# Substitutions at a nanobody interface with a bacterial OB-fold protein

## The starting design

The starting design was a 120-residue nanobody modelled against a bacterial protein annotated as a nucleic acid binding OB-fold, tRNA/helicase-type.

Target: MRSYSRWLLAAVLWVLASVAWAHHGWSAYDNQNELTLTGTVVSAVFEWPHAEVVIDTGEKQWRVVLAPPSRTRARGLLPEWVTEGATVTVVGYPHRVDEVELRAERIIVGDEAIELR

Starting nanobody: EVQLVESGGGLVQPGGSLRLSCAASGFTISGYDMAWFRQAPGKEREFVAESFDSVNTDYGASVVGRFTMSRDDSKNTVYLQMNSLRAEDTAVYYCAARDKDSFDDDFEYWGQGTLVTVSS

A model of the two together, with the target as the first chain:
Amino acid sequence: MRSYSRWLLAAVLWVLASVAWAHHGWSAYDNQNELTLTGTVVSAVFEWPHAEVVIDTGEKQWRVVLAPPSRTRARGLLPEWVTEGATVTVVGYPHRVDEVELRAERIIVGDEAIELR
Amino acid sequence: EVQLVESGGGLVQPGGSLRLSCAASGFTISGYDMAWFRQAPGKEREFVAESFDSVNTDYGASVVGRFTMSRDDSKNTVYLQMNSLRAEDTAVYYCAARDKDSFDDDFEYWGQGTLVTVSS
Repeated sequence: MRSYSRWLLAAVLWVLASVAWAHHGWSAYDNQNELTLTGTVVSAVFEWPHAEVVIDTGEKQWRVVLAPPSRTRARGLLPEWVTEGATVTVVGYPHRVDEVELRAERIIVGDEAIELR
Repeated sequence: EVQLVESGGGLVQPGGSLRLSCAASGFTISGYDMAWFRQAPGKEREFVAESFDSVNTDYGASVVGRFTMSRDDSKNTVYLQMNSLRAEDTAVYYCAARDKDSFDDDFEYWGQGTLVTVSS
């Protein structure tokens, strides 16, 4: 009975360490599988290392990783455009491990297309 | 050859100020996100500041309100004005650069660092 829980604990520690490292690197995302998602903003955070927006596509909630806050603002995304309830379209690549994470290269709010790359 | 060369580190008393400089060569900083990081002995590298351009700058929570990053693209140089220094600001300070169009979060170029010691 206890050998299964020791194995699971060791596996969890490896997964946590790998996930933390992978969330910050280019190789963490499947660049062969570009997605376009349209959804309603649930929340947004403009804190280093990236601005983030959670959107609800009706099927699931996606955590969308944008550019660093300084780049995101400089490229023209105003934080007030991504408050709760706003409709946005994002174009980007899904994370290889985290099924709800997308790294966006573009976010579209109304007629404004904001390039994040 | 690409280089980032930090200068201006030294010994300063608590409450004091220092101004760090980072001179870039081999590339033009106007095309780059420029950043300052620091690393104290035995600790992980910590984000200090990141500047996309002369207007858009972000700061780490531990330094906001005390440190000011600026850039002078005509001199290919970035600066870090450090005020109200504390013992916990003691670290090697690194300048870093990342292409503004890079999808990758990692910084491509790093300086060798300049040591700041805050001690009475």

Residues are numbered sequentially along each chain, without an antibody numbering scheme. All structures and binding effects were computed, and none was measured.

Binder framework residues F37 and F47 lay against target W48, to which E50 of CDR2 hydrogen-bonded. Binder F52, N56 and D58 lined an arginine-rich target helix spanning P69 to R75, while D33 of CDR1 and D101 of CDR3 formed salt bridges with target R71 and R75, respectively. Further along CDR3, F103 rested on the target's strands and D105 paired with target R103.

Each mutant was compared with the parent sequence, the best design up to that point. Substitutions always refer to the binder.

## Contacts around target W48, R73 and R103

The mutant E50A/D58N/K100F was predicted to bind far more weakly. In the parent, E50 hydrogen-bonded to target W48, D58 paired with target R73, and the K100 backbone bonded to target R71 and R75. The mutant could not be placed reliably. Removing two acids that faced a basic surface was a plausible cause.

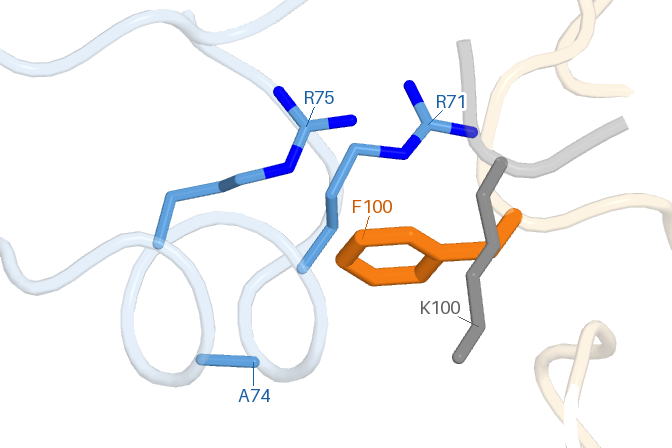
K100F is shown with target R71, A74 and R75, with the old side chain in gray, the new one in orange and target residues in blue. Only one of the repeated predictions is pictured each time, with dashes for its possible hydrogen bonds; the text follows the consensus of the predictions, so the two can differ.

E50L/F103S/D105N was also strongly disfavored by the calculation, and no dependable binding mode emerged. Serine was probably too small to replace the F103 ring on the target's strands. The other substitutions removed the carboxylates that had engaged target W48, H50 and R103.

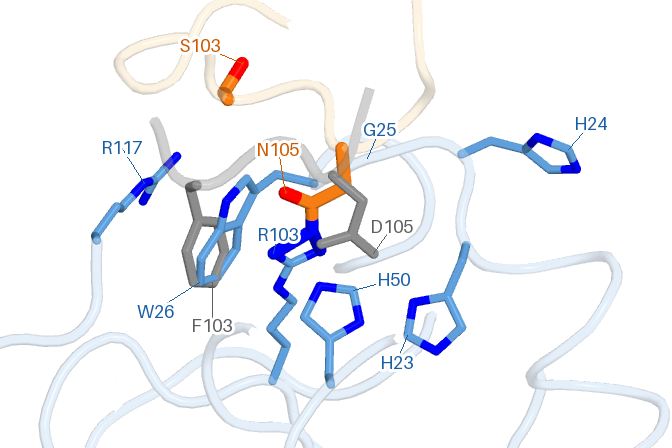
F103S and D105N are shown near target H24, W26, H50 and R103.

With D58F/D105Q, predicted affinity decreased. F58 lay against target F46, E47 and P69, giving up the aspartate's bonds to target S70 and R73. Q105 still touched target H50 but had no salt bridge to target R103, and binder E50 lost its hold on target W48. The new nonpolar contact apparently did not repay these losses.

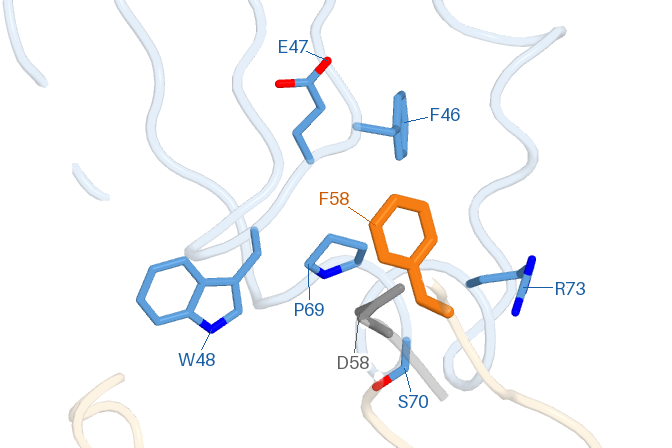
D58F is shown with target F46, E47, P69, S70 and R73.

T57I/F103W was predicted to bind more tightly and became the parent sequence. W103 kept the phenylalanine's contacts with target W26, Y93, R103, A104, E105 and R117, including the backbone hydrogen bond to target R103. I57, like the threonine, only grazed the helix, and binder D101 lost its packing against target R117. The larger indole may have covered the strands better, although the two substitutions were not tested separately.

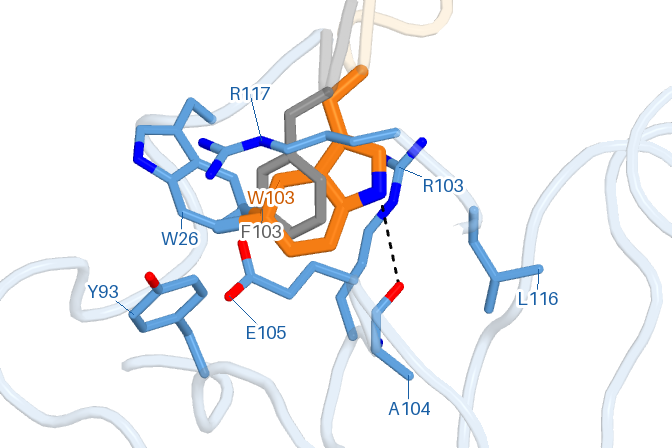
F103W is shown among target W26, Y93, R103, A104, E105 and R117.

Predicted binding improved again with E50T/D99S, which was carried forward. T50 replaced the hydrogen bond to target W48 with simple packing, and binder F107 also reached that tryptophan. Position 99 remained marginal to target R71, while binder D33 lost its salt bridge to that arginine. These contacts did not clearly explain the gain.

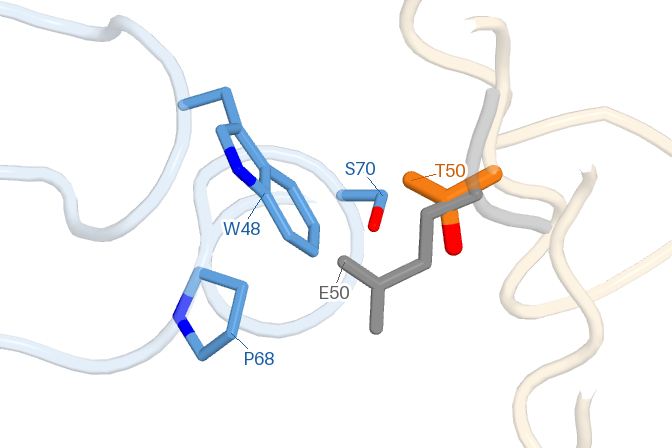
E50T is shown with target W48, P68 and S70.

## The target helix and neighboring strands

F52M/I57V was computed to be unfavorable. M52 touched target S70, R71 and A74, as the phenylalanine had, and V57 retained a backbone hydrogen bond to target R73 that I57 made in this parent. Binder D33 and S99 even gained bonds to target R71. No lost contact accounted for the result, though a flat, rigid ring may have fitted the helix better than a flexible chain.

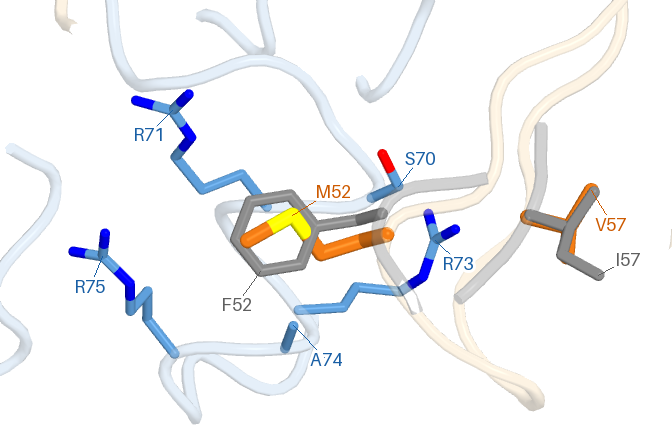
F52M and I57V are shown beside target S70, R71, R73 and A74.

For F52N/S102D/D105I, predicted binding was reduced. N52 and D102 preserved their predecessors' helix contacts, but I105 lay against target P49 and could not reproduce the polar bonds to target H50 and R103. The salt bridge from binder D101 to target R75 also disappeared. The loss of charge pairing probably outweighed the bonds that binder D33 and S99 gained with target R71.

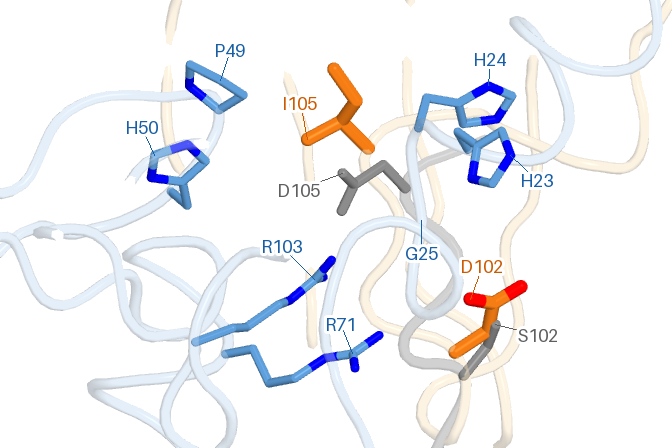
D105I and S102D are shown with target P49, H50, R71 and R103.

N56L/W103Y caused a large decrease in predicted affinity. Y103 left target R103, A104 and E105, retaining contact with target R117 and bonding through its backbone to target W26. L56 exchanged target S70 for R73, and binder F52 slipped off target S70 and R71. Since phenylalanine had occupied the strand site, tyrosine's hydroxyl may have fitted poorly there, but L56 could also have been responsible.

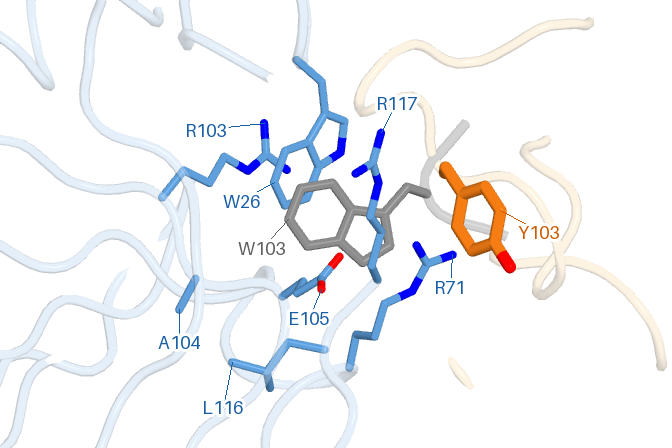
W103Y is shown with target W26, R103, A104, E105 and R117.

The calculation disfavored T50M/S102E. Although M50 reached target P68 as well as W48, E102 lost the serine's backbone hydrogen bond to target R71, and binder K100 and D101 both released target R75. Adding an acid near the arginines thus coincided with a looser fit of CDR3 against the helix.

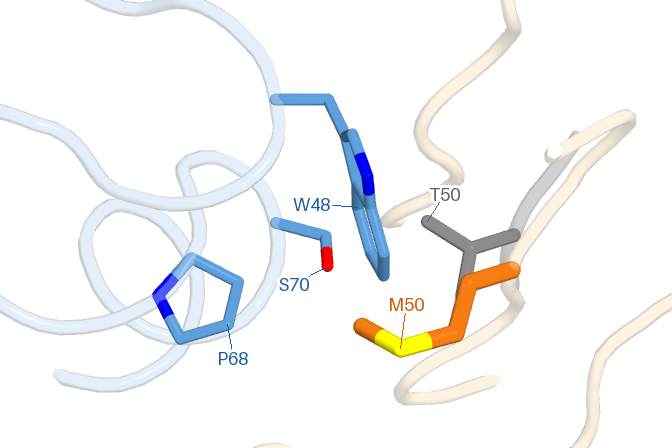
T50M is shown with target W48, P68 and S70.

F52Y/K100D/S102W was predicted to bind more weakly, and the nanobody shifted on the target. W102 left target R71 for the strand site that W103 had covered in the parent. Y52 moved from target R71 and A74 toward P68, and D100 lacked the lysine's backbone bond to target R75. Binder T50 and N56 also lost their packing, suggesting that the new aromatic contact came at the expense of CDR2.

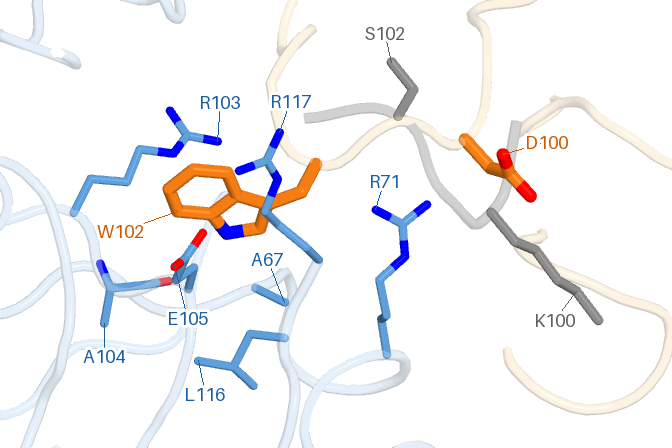
S102W and K100D are shown with target R71, R103, A104, E105 and R117.

## CDR2 and the adjoining CDR3 residues

N56D/D58Y was computed to be highly unfavorable and yielded no trustworthy complex. N56 had rested on target S70 and A74, while D58 had bonded to the target S70 backbone and paired with target R73. Tyrosine could not supply that charge, and an acid two positions away evidently did not compensate.

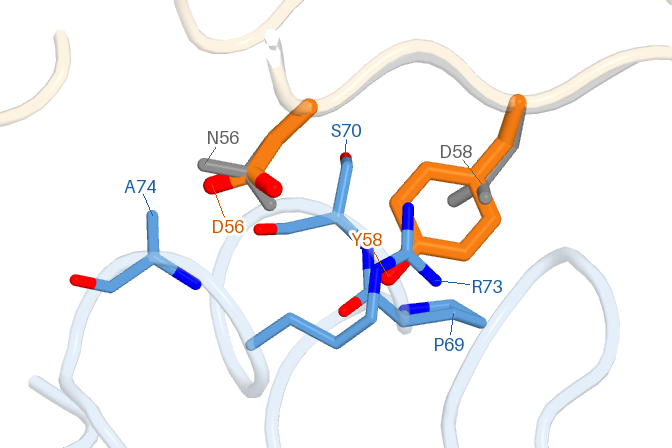
D58Y and N56D, laid onto the earlier design's pose, are shown with target P69, S70, R73 and A74.

Predicted affinity fell sharply with T50V/I57E, whose position on the target was likewise uncertain. Valine kept the shape of T50 beside target W48 but lacked its hydroxyl. I57 had bonded to target R73 through its backbone, and replacing a β-branched residue with glutamate may have disturbed that local conformation.

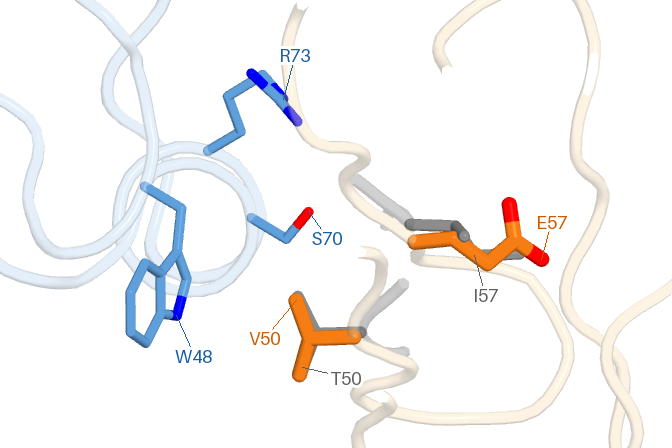
I57E and T50V are shown with target W48, S70 and R73.

F52Y/K100D/S102Q was predicted to bind much more weakly. Y52 again moved toward target P68, D100 lost the backbone bond to target R75, and Q102 gave up the one to target R71. The salt bridges from binder D58 and D101 to the helix were also broken. This mutant differed from the less impaired F52Y/K100D/S102W only at position 102, so the tryptophan's packing on the strands may have partly offset the shared substitutions.

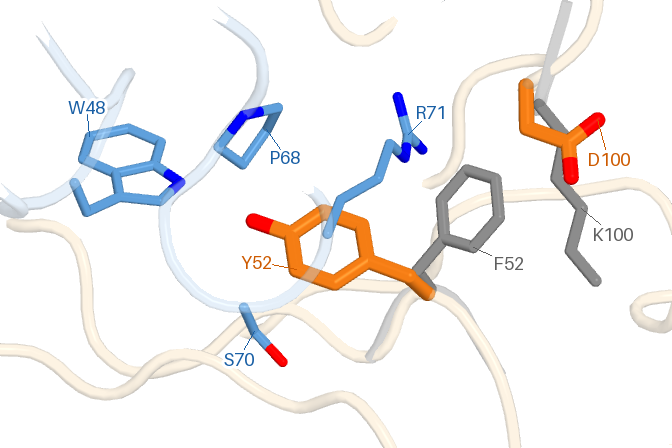
F52Y and K100D are shown with target P68, S70 and R71, with the old binder laid onto the new pose.

The calculation strongly disfavored N56Y/F107L. Y56 added target R73 to the asparagine's contacts, but the smaller L107 no longer reached target W48. Binder F52 lost target S70, and K100 and D101 lost target R75. A bulky ring at position 56 may have displaced the helix from these neighbors.

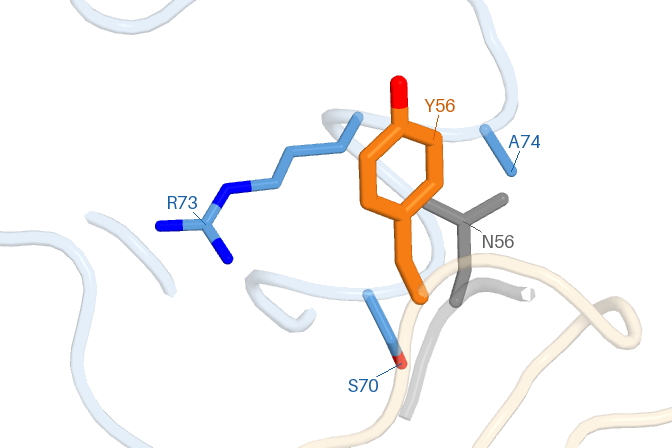
N56Y is shown against target S70, R73 and A74.

F52Q/D58M greatly reduced predicted binding, leaving no well-defined pose. It removed both the ring that lay across target S70, R71 and A74 and the carboxylate that held target S70 and R73. Neither flexible, neutral replacement was likely to perform the same role.

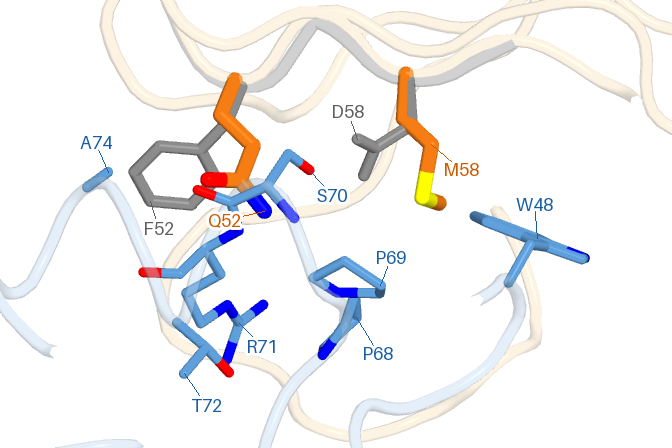
D58M and F52Q, laid onto the earlier design's pose, are shown with target P69, S70, R71 and A74.

## CDR1 and CDR2 positions and the strand site

D33S/T50E/S54D was favored by the calculation and became the parent sequence. E50 restored the hydrogen bond to target W48, while binder F107 withdrew from that residue. Positions 33 and 54 made no persistent target contact before or after. Because the earlier T57I/F103W design also had E50, the net gain over it lay with D33S, S54D and D99S as a group, for reasons the contacts did not reveal.

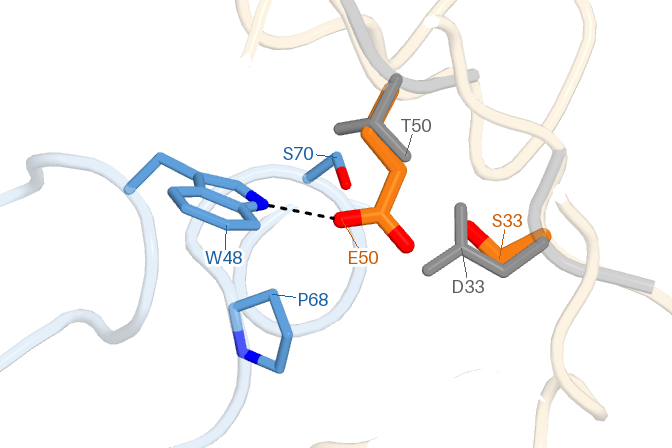
T50E and D33S are shown with target W48, P68 and S70.

With E50Q/N56D, predicted affinity decreased markedly. Q50 packed against target W48 but redirected its hydrogen bond to target S70. D56 formed a salt bridge with target R73, while binder I57 lost its backbone bond to that arginine. The new pairing may have disrupted an arrangement in which binder D58 already supplied the countercharge.

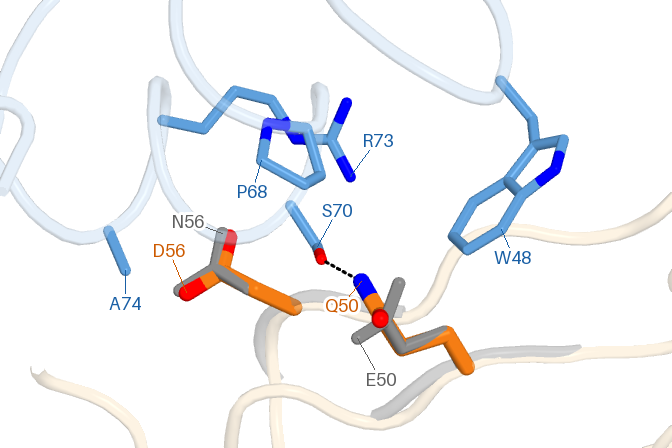
N56D and E50Q are shown with target W48, S70, R73 and A74.

D58V/W103M was predicted to bind far more weakly. V58 still touched target P69 and S70 but could form neither the aspartate's hydrogen bonds nor its salt bridge to target R73. M103 abandoned target Y93, R103, A104 and E105, contacting only target W26 and R117. Hydrophobicity alone appeared insufficient to preserve either set of contacts.

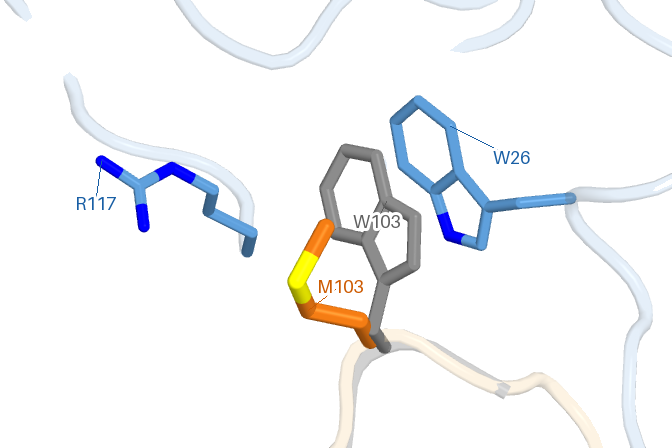
W103M is shown with target W26 and R117, with the old binder laid onto the new pose.

Predicted binding was much reduced for F52L/N56H/I57V. L52 no longer reached target A74, H56 lost contact with target R73, and V57 lost the backbone bond to that arginine. Together, these modest changes in shape seemed to loosen CDR2 along the helix.

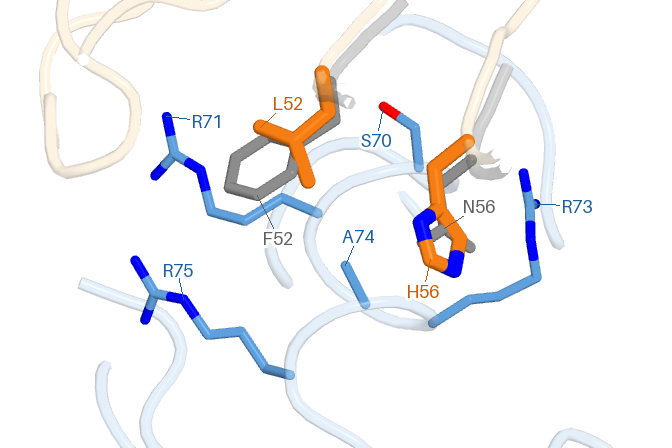
F52L and N56H are shown beside target S70, R71, R73 and A74.

## The final design

The best design was the D33S/T50E/S54D mutant, which was predicted to bind far more tightly than the starting nanobody and had a confidently modelled interface. It differed from the start by D33S, S54D, T57I, D99S and F103W, with position 50 returned to glutamate.

Final nanobody: EVQLVESGGGLVQPGGSLRLSCAASGFTISGYSMAWFRQAPGKEREFVAESFDDVNIDYGASVVGRFTMSRDDSKNTVYLQMNSLRAEDTAVYYCAARSKDSWDDDFEYWGQGTLVTVSS

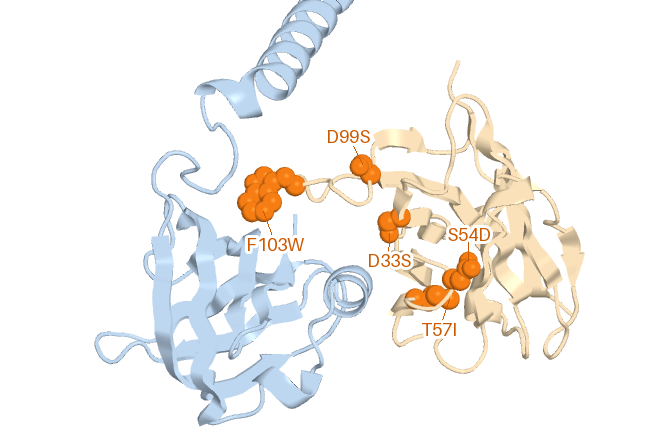
The whole final complex is shown with the target in pale blue, the binder in pale orange and side chains that differ from the start as orange spheres.

## What the predictions favor on this target

Every mutant combined substitutions, so preferences at single positions remain inferences. On the target's strands, the predictions favored a large aromatic residue without a hydroxyl at binder position 103, with tryptophan in the best design. Around target W48, they favored glutamate or threonine at binder position 50, alongside the untested framework residues F37 and F47.

Along the target helix, the preferred binder residues were F52, a compact, neutral N56, I57 and D58, the last bonding to target S70 and R73. Every mutant that replaced F52, N56 or D58 was disfavored. The same held for binder D105, which paired with target H50 and R103, and for K100 and S102, whose backbones held the helix on either side of the salt bridge from D101 to target R75.

The predictions argued against trading these acids for neutral side chains, removing the aromatic rings or adding bulk at position 56. They also gave no support to adding acids at binder positions 56, 57, 100 or 102 merely because target arginines were near. The salt bridge from binder D33 to target R71 appeared in several disfavored mutants and was absent from the best design, so preserving the fit of CDR2 and CDR3 seemed to matter more than adding charge pairs.